# A nanobody against the putative N-acetyltransferase YjaB

The starting design was a nanobody that lay along a loop of YjaB and reached the neighbouring strands with its CDR3. Every verdict on binding here reflects the predicted quality of a computed structure, and none was tested by experiment.

Target sequence: MNKGDIRRAQVADAPAMARIVSDWEAATDWMPSIYGPEEIADMIREAMPEREMWVAGNPIEGYLSFDPKVNRVGGLYCRKTGAGLGKALMEKAKEGRDFIWLHTHEANEAAQRFYKREGFEEVSRHDGDIHKGLREVRMEWRR

Starting nanobody: QVQLQESGGGLVQPGGSLRLSCAASGTVIKLYPMGWYRQAPGKERELVASIFGNGKTNYAESVEGRFTISRDNVKNTLYLQMNSLKPEDTAMYYCRDGYHDSWGQGTQVTVSS

Predicted complex (target, then binder):
């Protein structure tokens, strides 16, 4: 992966980023689609000043949202798996840090396998996320 | 470190009301998604209600119209007003800061005739 493939997200990227999330939710049978792509784009825009958001690809094919105040990966989405985009985006969250954490859904076994390959360890499970009530797994990474 | 302390549980007859409180420290509840969960004996903990930084709320279908989540940002306290209580509402109720992944110790609500 090189710098030409990863860059900081800009406000104008929000619709493309939101479409990745919306398409993933539509293709994921256990994930309720509560918000449409325009609502998701608004949420991304609102969060952008307080987050480090990175996009991959041209056209955009993946993005990561990271909160440096609490060392939390808020989201990681890629249209294609196995192309190294997820790893490249995750390296932006790890860069300069010794500790980061995230939640992922219990049903999202593919994401859990990816995070384990990236050096994350499961530390707890929760009975439901605060938005949808879906079971969550907390995972942590330490350099 | 976030600390959450629930109170206001108790024994109440069907049709009655209770108000739960969650006093928070180490967080600013207006900035983060806050929620109430409950766990009945032998069941998994489930989301009951949540309130977000912009004031938007969300409710489990089983409690909508009967329960109201609210907060006092000056006292940094989260509330759950529970009306028209039913025996199936019997559970341990927990407060959660969903962003920091922090939980209170719980307060018991028992609805029995």

Numbering runs sequentially along each chain, with no antibody scheme. The binder's Tyr37, Ser50, Asn58 and Arg96 hydrogen-bonded to the backbone of the target loop from Gly128 to His131, while its Pro33 and Phe52 rested against the target's Ile130. Salt bridges joined the binder's Glu44, Arg96 and Asp101 to the target's Arg135, Glu136 and Arg138, respectively. All substitutions were in the binder, and each candidate was built from the running best and compared with it.

## CDR3 and the target's strands

Per the model, Asp101Glu probably lowered affinity for the target. Besides pairing with Arg138, the aspartate had packed against the target's His103 and hydrogen-bonded to it. Glutamate kept the charge but added a methylene, and no reliable pose emerged. The carboxylate's reach may therefore have mattered as well as its charge.

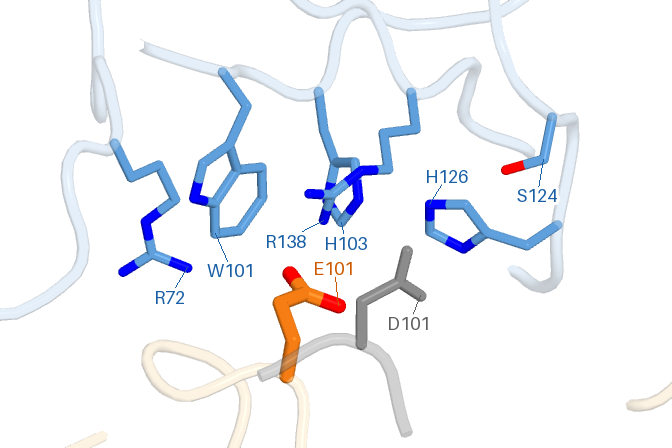
Asp101Glu near the target's Trp101, His103 and Arg138, with the old side chain in gray, the new one in orange and target residues in blue. In every panel, a dashed line is a polar contact in that particular model; some don't hold up in repeat predictions, and the text doesn't count them.

The predicted effect of combining Gly35Val, Gly98His and Tyr99Lys was negative. Both glycines had only grazed the target's Ile130, and Gly98 also its His103. Tyr99 had hydrogen-bonded to the target's Asp67 and lain against Arg72. The candidate could not be placed with confidence. Added bulk or a lysine beside an arginine could have been responsible, but the substitutions were not separated.

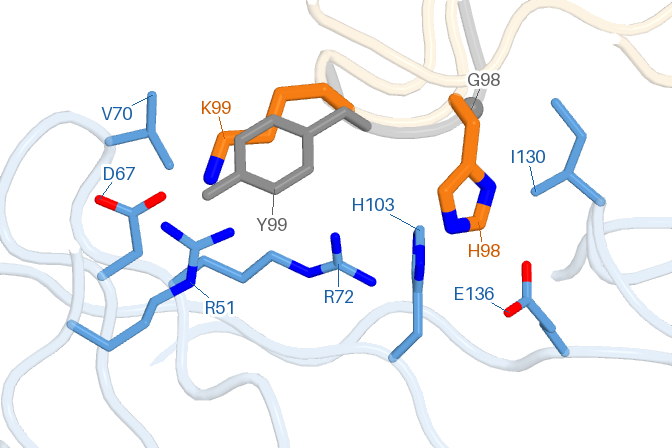
Tyr99Lys and Gly98His laid onto the earlier pose, near the target's Asp67, Arg72, His103 and Ile130.

## CDR1, CDR2 and the target's loop

The modelled consequence of Val28Thr was essentially preserved binding. Neither residue made steady contact with the target from this CDR1 position, so exchanging a methyl for a hydroxyl plausibly mattered little. The starting design remained the running best.

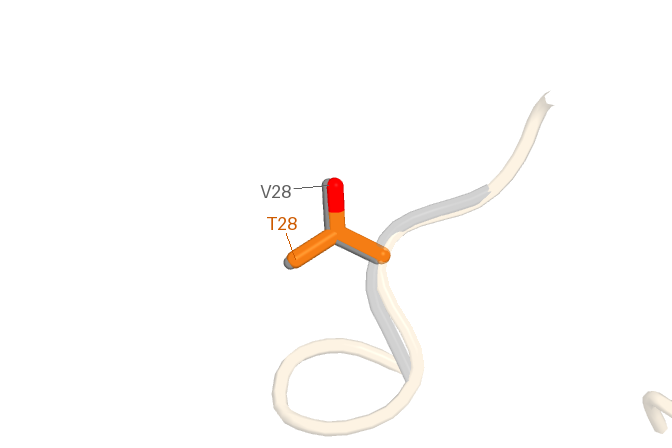
Val28Thr with the old binder laid onto the new pose and no target residue close enough to draw.

Together, Ser50Lys, Asn58His and Gly98Ala probably weakened binding, according to the model. Ser50 and Asn58 had hydrogen-bonded to the backbone of the target's Ile130 and His131, and Gly98 had sat at the edge of contact. No dependable pose remained. Backbone hydrogen bonds demand close positioning, which larger side chains may have upset, although no single substitution could be blamed.

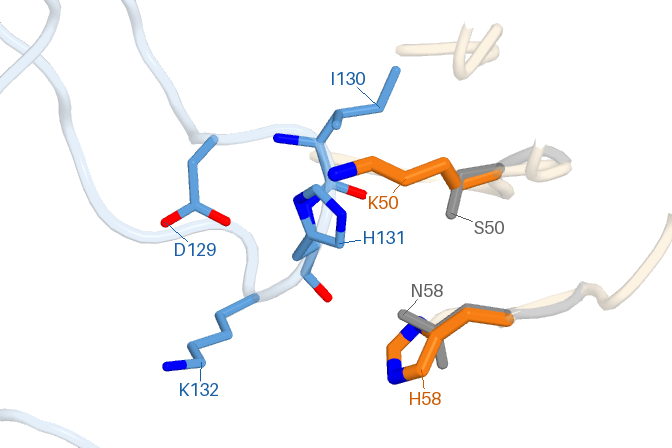
Ser50Lys and Asn58His laid onto the earlier pose, beside the target's Asp129, Ile130, His131 and Lys132.

The computed effect of Leu31Asn on binding was positive. Neither leucine nor asparagine touched the target consistently, so the contacts did not explain the gain. A polar residue might have suited the shape or exposure of CDR1 better. Asn31 was carried forward in the new running best.

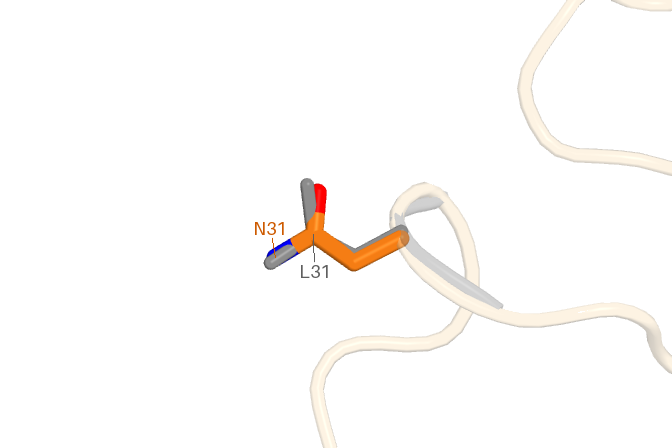
Leu31Asn with the old binder laid onto the new pose and no target residue within drawing range.

## The side chains of CDR3

For Tyr99His, the predicted consequence was weakened binding. In the running best, Tyr99 had hydrogen-bonded to the target's Arg51 and Asp67 and packed against Arg51 and Arg72. Histidine retained the bond to Asp67 and a backbone bond to Arg72, but lost the packing and all contact with Arg51. The binder's Tyr37, Leu47 and Ser50 also lost contacts with the target's loop, suggesting that the smaller ring altered how the whole nanobody sat.

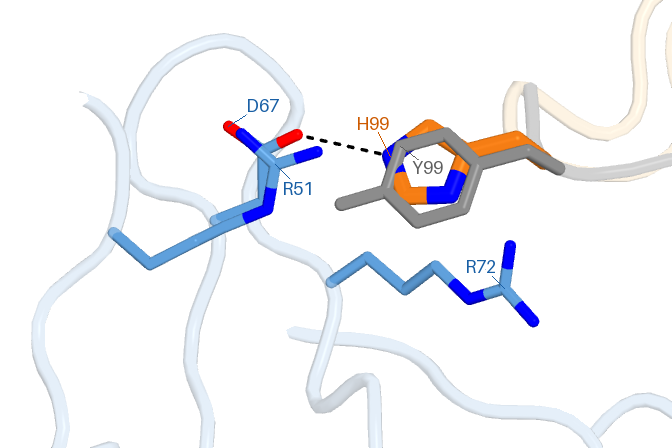
Tyr99His beside the target's Arg51, Asp67 and Arg72.

In the model, Gly98Glu probably lowered affinity by a large margin. Glycine had only brushed the target's Arg72 and Ile130, yet with glutamate the binder found no convincing placement. The long acidic side chain may have been crowded, or repelled by the target's nearby Asp129.

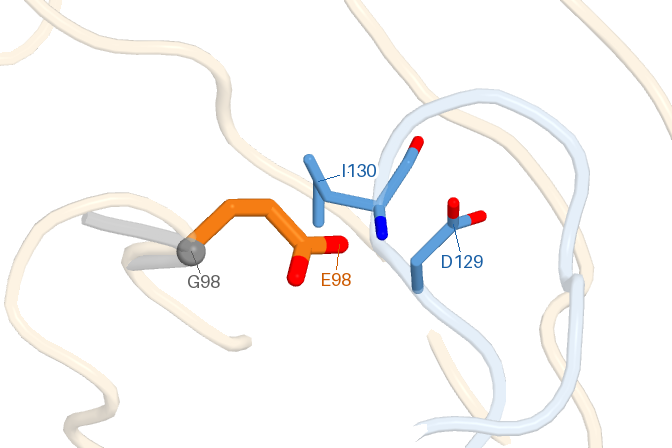
Gly98Glu laid onto the earlier pose, near the target's Asp129 and Ile130.

The expected effect of Gly98Leu on binding was negative. Leucine might have built on glycine's faint contact with the target's Ile130, but the pose became uncertain. Since both charged and hydrophobic replacements fared worse, the likelier common cause was a lack of room or a backbone shape that favored glycine.

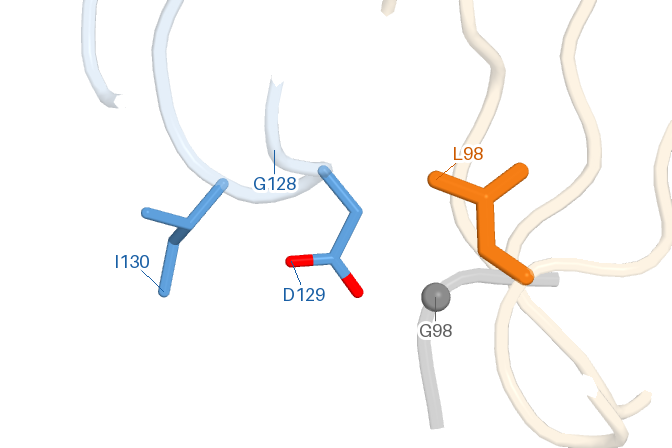
Gly98Leu beside the target's Gly128, Asp129 and Ile130.

The computed consequence of Tyr99Thr was weaker binding, and no trustworthy pose resulted. Threonine still offered a hydroxyl, but on a short, branched side chain. It presumably could neither reach the target's Arg51 and Asp67 as tyrosine had nor replace the ring lying against the arginines.

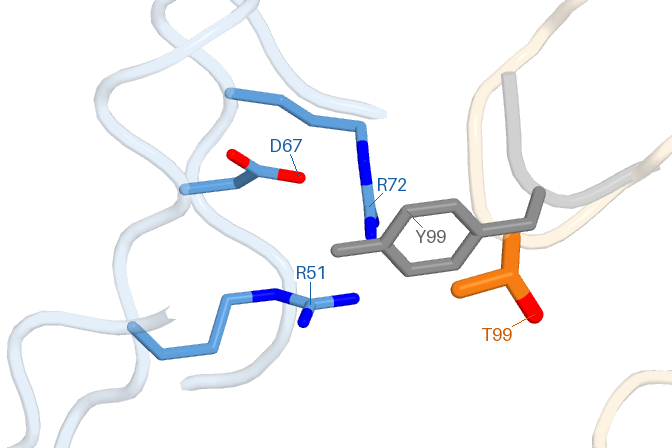
Tyr99Thr near the target's Arg51, Asp67 and Arg72.

Per the model, Asp101Ser probably reduced affinity sharply. Aspartate had packed on the target's Trp101 and His103, hydrogen-bonded to His103 and paired with Arg138. Serine left the binder without a well-defined position, which suggested that a small neutral hydroxyl could not stand in for the carboxylate.

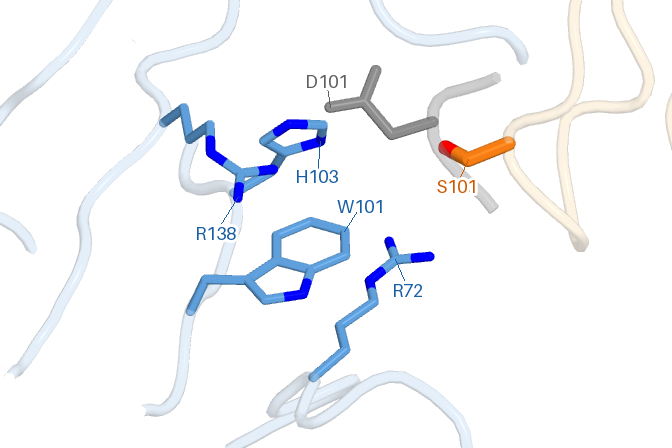
Asp101Ser among the target's Arg72, Trp101, His103 and Arg138.

## Where the CDRs met the target's loops

The predicted effect of Pro33Ser on binding was positive. Proline had packed on the target's Ile130, whereas serine hydrogen-bonded to Asp129, which proline's side chain cannot do. The binder's Tyr37 and Leu47 gained contacts with the target's Asp127, while giving up those with Ile130 and Gly133, and Ser50 lost its bond to the Ile130 backbone. The gain may thus have come from a resettling along the loop as much as from the new hydroxyl. Ser33 joined Asn31 in the running best.

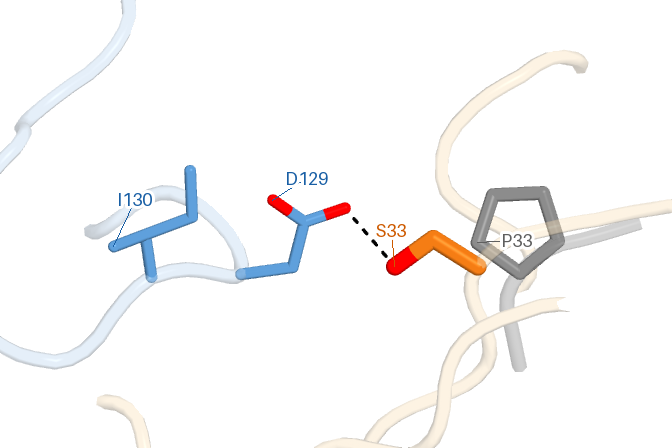
Pro33Ser beside the target's Asp129 and Ile130.

The modelled consequence of Tyr99Phe was greatly weakened binding. Phenylalanine kept the ring but lacked the hydroxyl with which tyrosine had bonded to the target's Arg51 and Asp67, and the model found no secure pose. In this arrangement, the ring alone appeared insufficient among such charged neighbours.

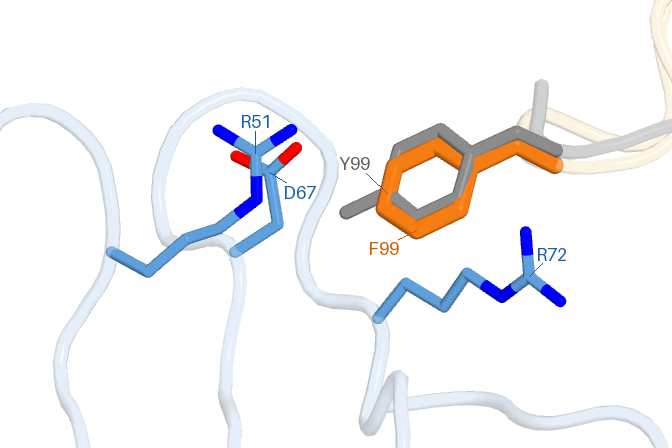
Tyr99Phe next to the target's Arg51, Asp67 and Arg72.

By the model's estimate, Ser50Pro, Asn54Tyr and Lys56Arg together probably lowered affinity steeply. Ser50 had bonded to the backbone of the target's Asp129, and Asn54 and Lys56 to that of Ile34, with Asn54 also resting on the target's Tyr35. The candidate had no reliable placement. Proline removed a hydroxyl and could have distorted the binder's strand, while the larger residues may have fitted poorly, but their shares remained unknown.

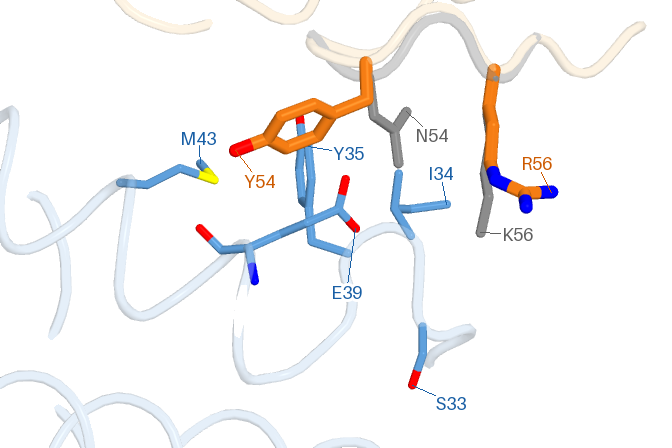
Asn54Tyr and Lys56Arg laid onto the earlier pose, near the target's Ile34, Tyr35, Glu39 and Met43.

The computed effect of Tyr32Arg, Phe52Trp and Tyr99Phe together was positive, and the pose shifted. Tyr32 had made no steady contact, but arginine formed a salt bridge with the target's Glu50. Phe52 had packed on the target's Ile34, Asp129 and Ile130; tryptophan packed on Ile34 and His131 and hydrogen-bonded to the Ile130 backbone, presumably through its ring NH. Phe99 left Asp67 and lay against the target's Ala47, Glu50 and Arg51.

Elsewhere, the binder's Val2 and Gly26 gained contacts with the target's Lys69, while Ser33 let go of Asp129 and Tyr37 of Asp127. Tyr99Phe had fared badly alone, so its partners probably allowed a setting where the hydroxyl was dispensable. No substitution could take sole credit, and all three entered the running best.

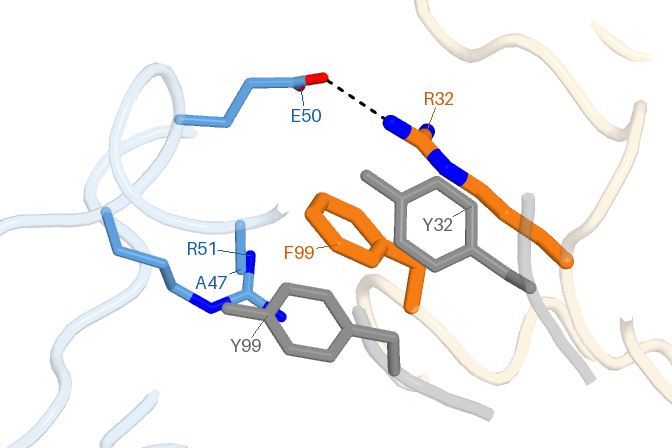
Tyr99Phe and Tyr32Arg with the old binder laid onto the new pose, near the target's Ala47, Glu50 and Arg51.

The predicted consequence of Asp101Val was much weaker binding. In the shifted pose, aspartate had packed against the target's Arg72, Trp101 and His103 and still hydrogen-bonded to His103, though it no longer paired with Arg138. Valine, with no polar side-chain atoms, gave no credible pose. Taken with glutamate and serine, this suggested that the site needed a short carboxylate for more than that salt bridge.

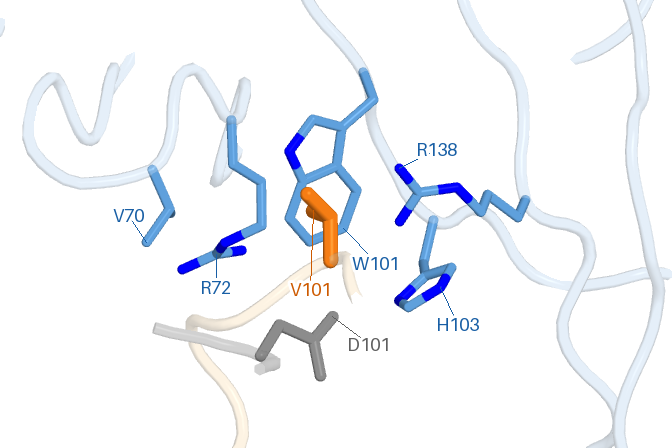
Asp101Val laid onto the earlier pose, near the target's Arg72, Trp101, His103 and Arg138.

## The whole interface

The best design overall carried Leu31Asn, Tyr32Arg, Pro33Ser, Phe52Trp and Tyr99Phe. It was predicted to bind far better than the start, with moderate confidence in the interface.

Final nanobody: QVQLQESGGGLVQPGGSLRLSCAASGTVIKNRSMGWYRQAPGKERELVASIWGNGKTNYAESVEGRFTISRDNVKNTLYLQMNSLKPEDTAMYYCRDGFHDSWGQGTQVTVSS

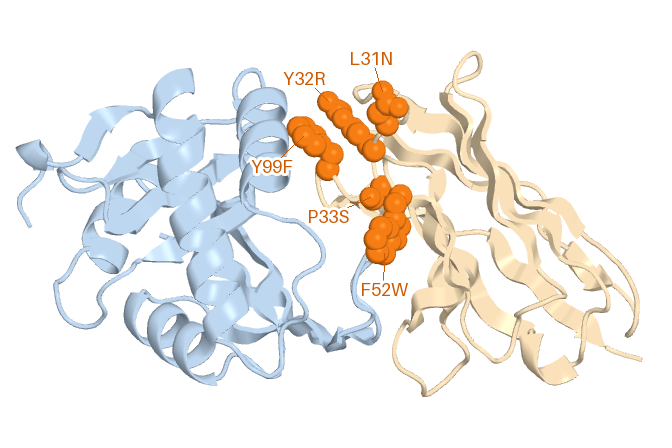
The final complex, with the target pale blue, the binder pale orange and side chains that differ from the start as orange spheres.

The predictions favored a binder that gripped the target's Asp127 to His131 loop through hydrogen bonds. In the final design, the binder's Tyr37, Ser50 and Trp52 addressed the loop's backbone, as did the main chain of Arg45 and Leu47, while the small, polar Ser33 bonded to His131. Complementary charges flanked this grip, with the binder's Arg32, Glu44 and Arg96 meeting the target's Glu50, Arg135 and Glu136.

In CDR3, the predictions favored glycine at 98, aspartate at 101 against the target's His103, and a six-membered aromatic ring at 99. That ring needed tyrosine's hydroxyl while it faced the target's Asp67. Phenylalanine was favored only alongside Arg32 and Trp52, in a pose where the binder's His100 bonded to Asp67 instead. The changes to avoid were added bulk at 98, smaller or non-aromatic residues at 99 and replacement of Asp101, with further caution, drawn only from combined substitutions, about disturbing the CDR2 residues that bonded to the target's backbone.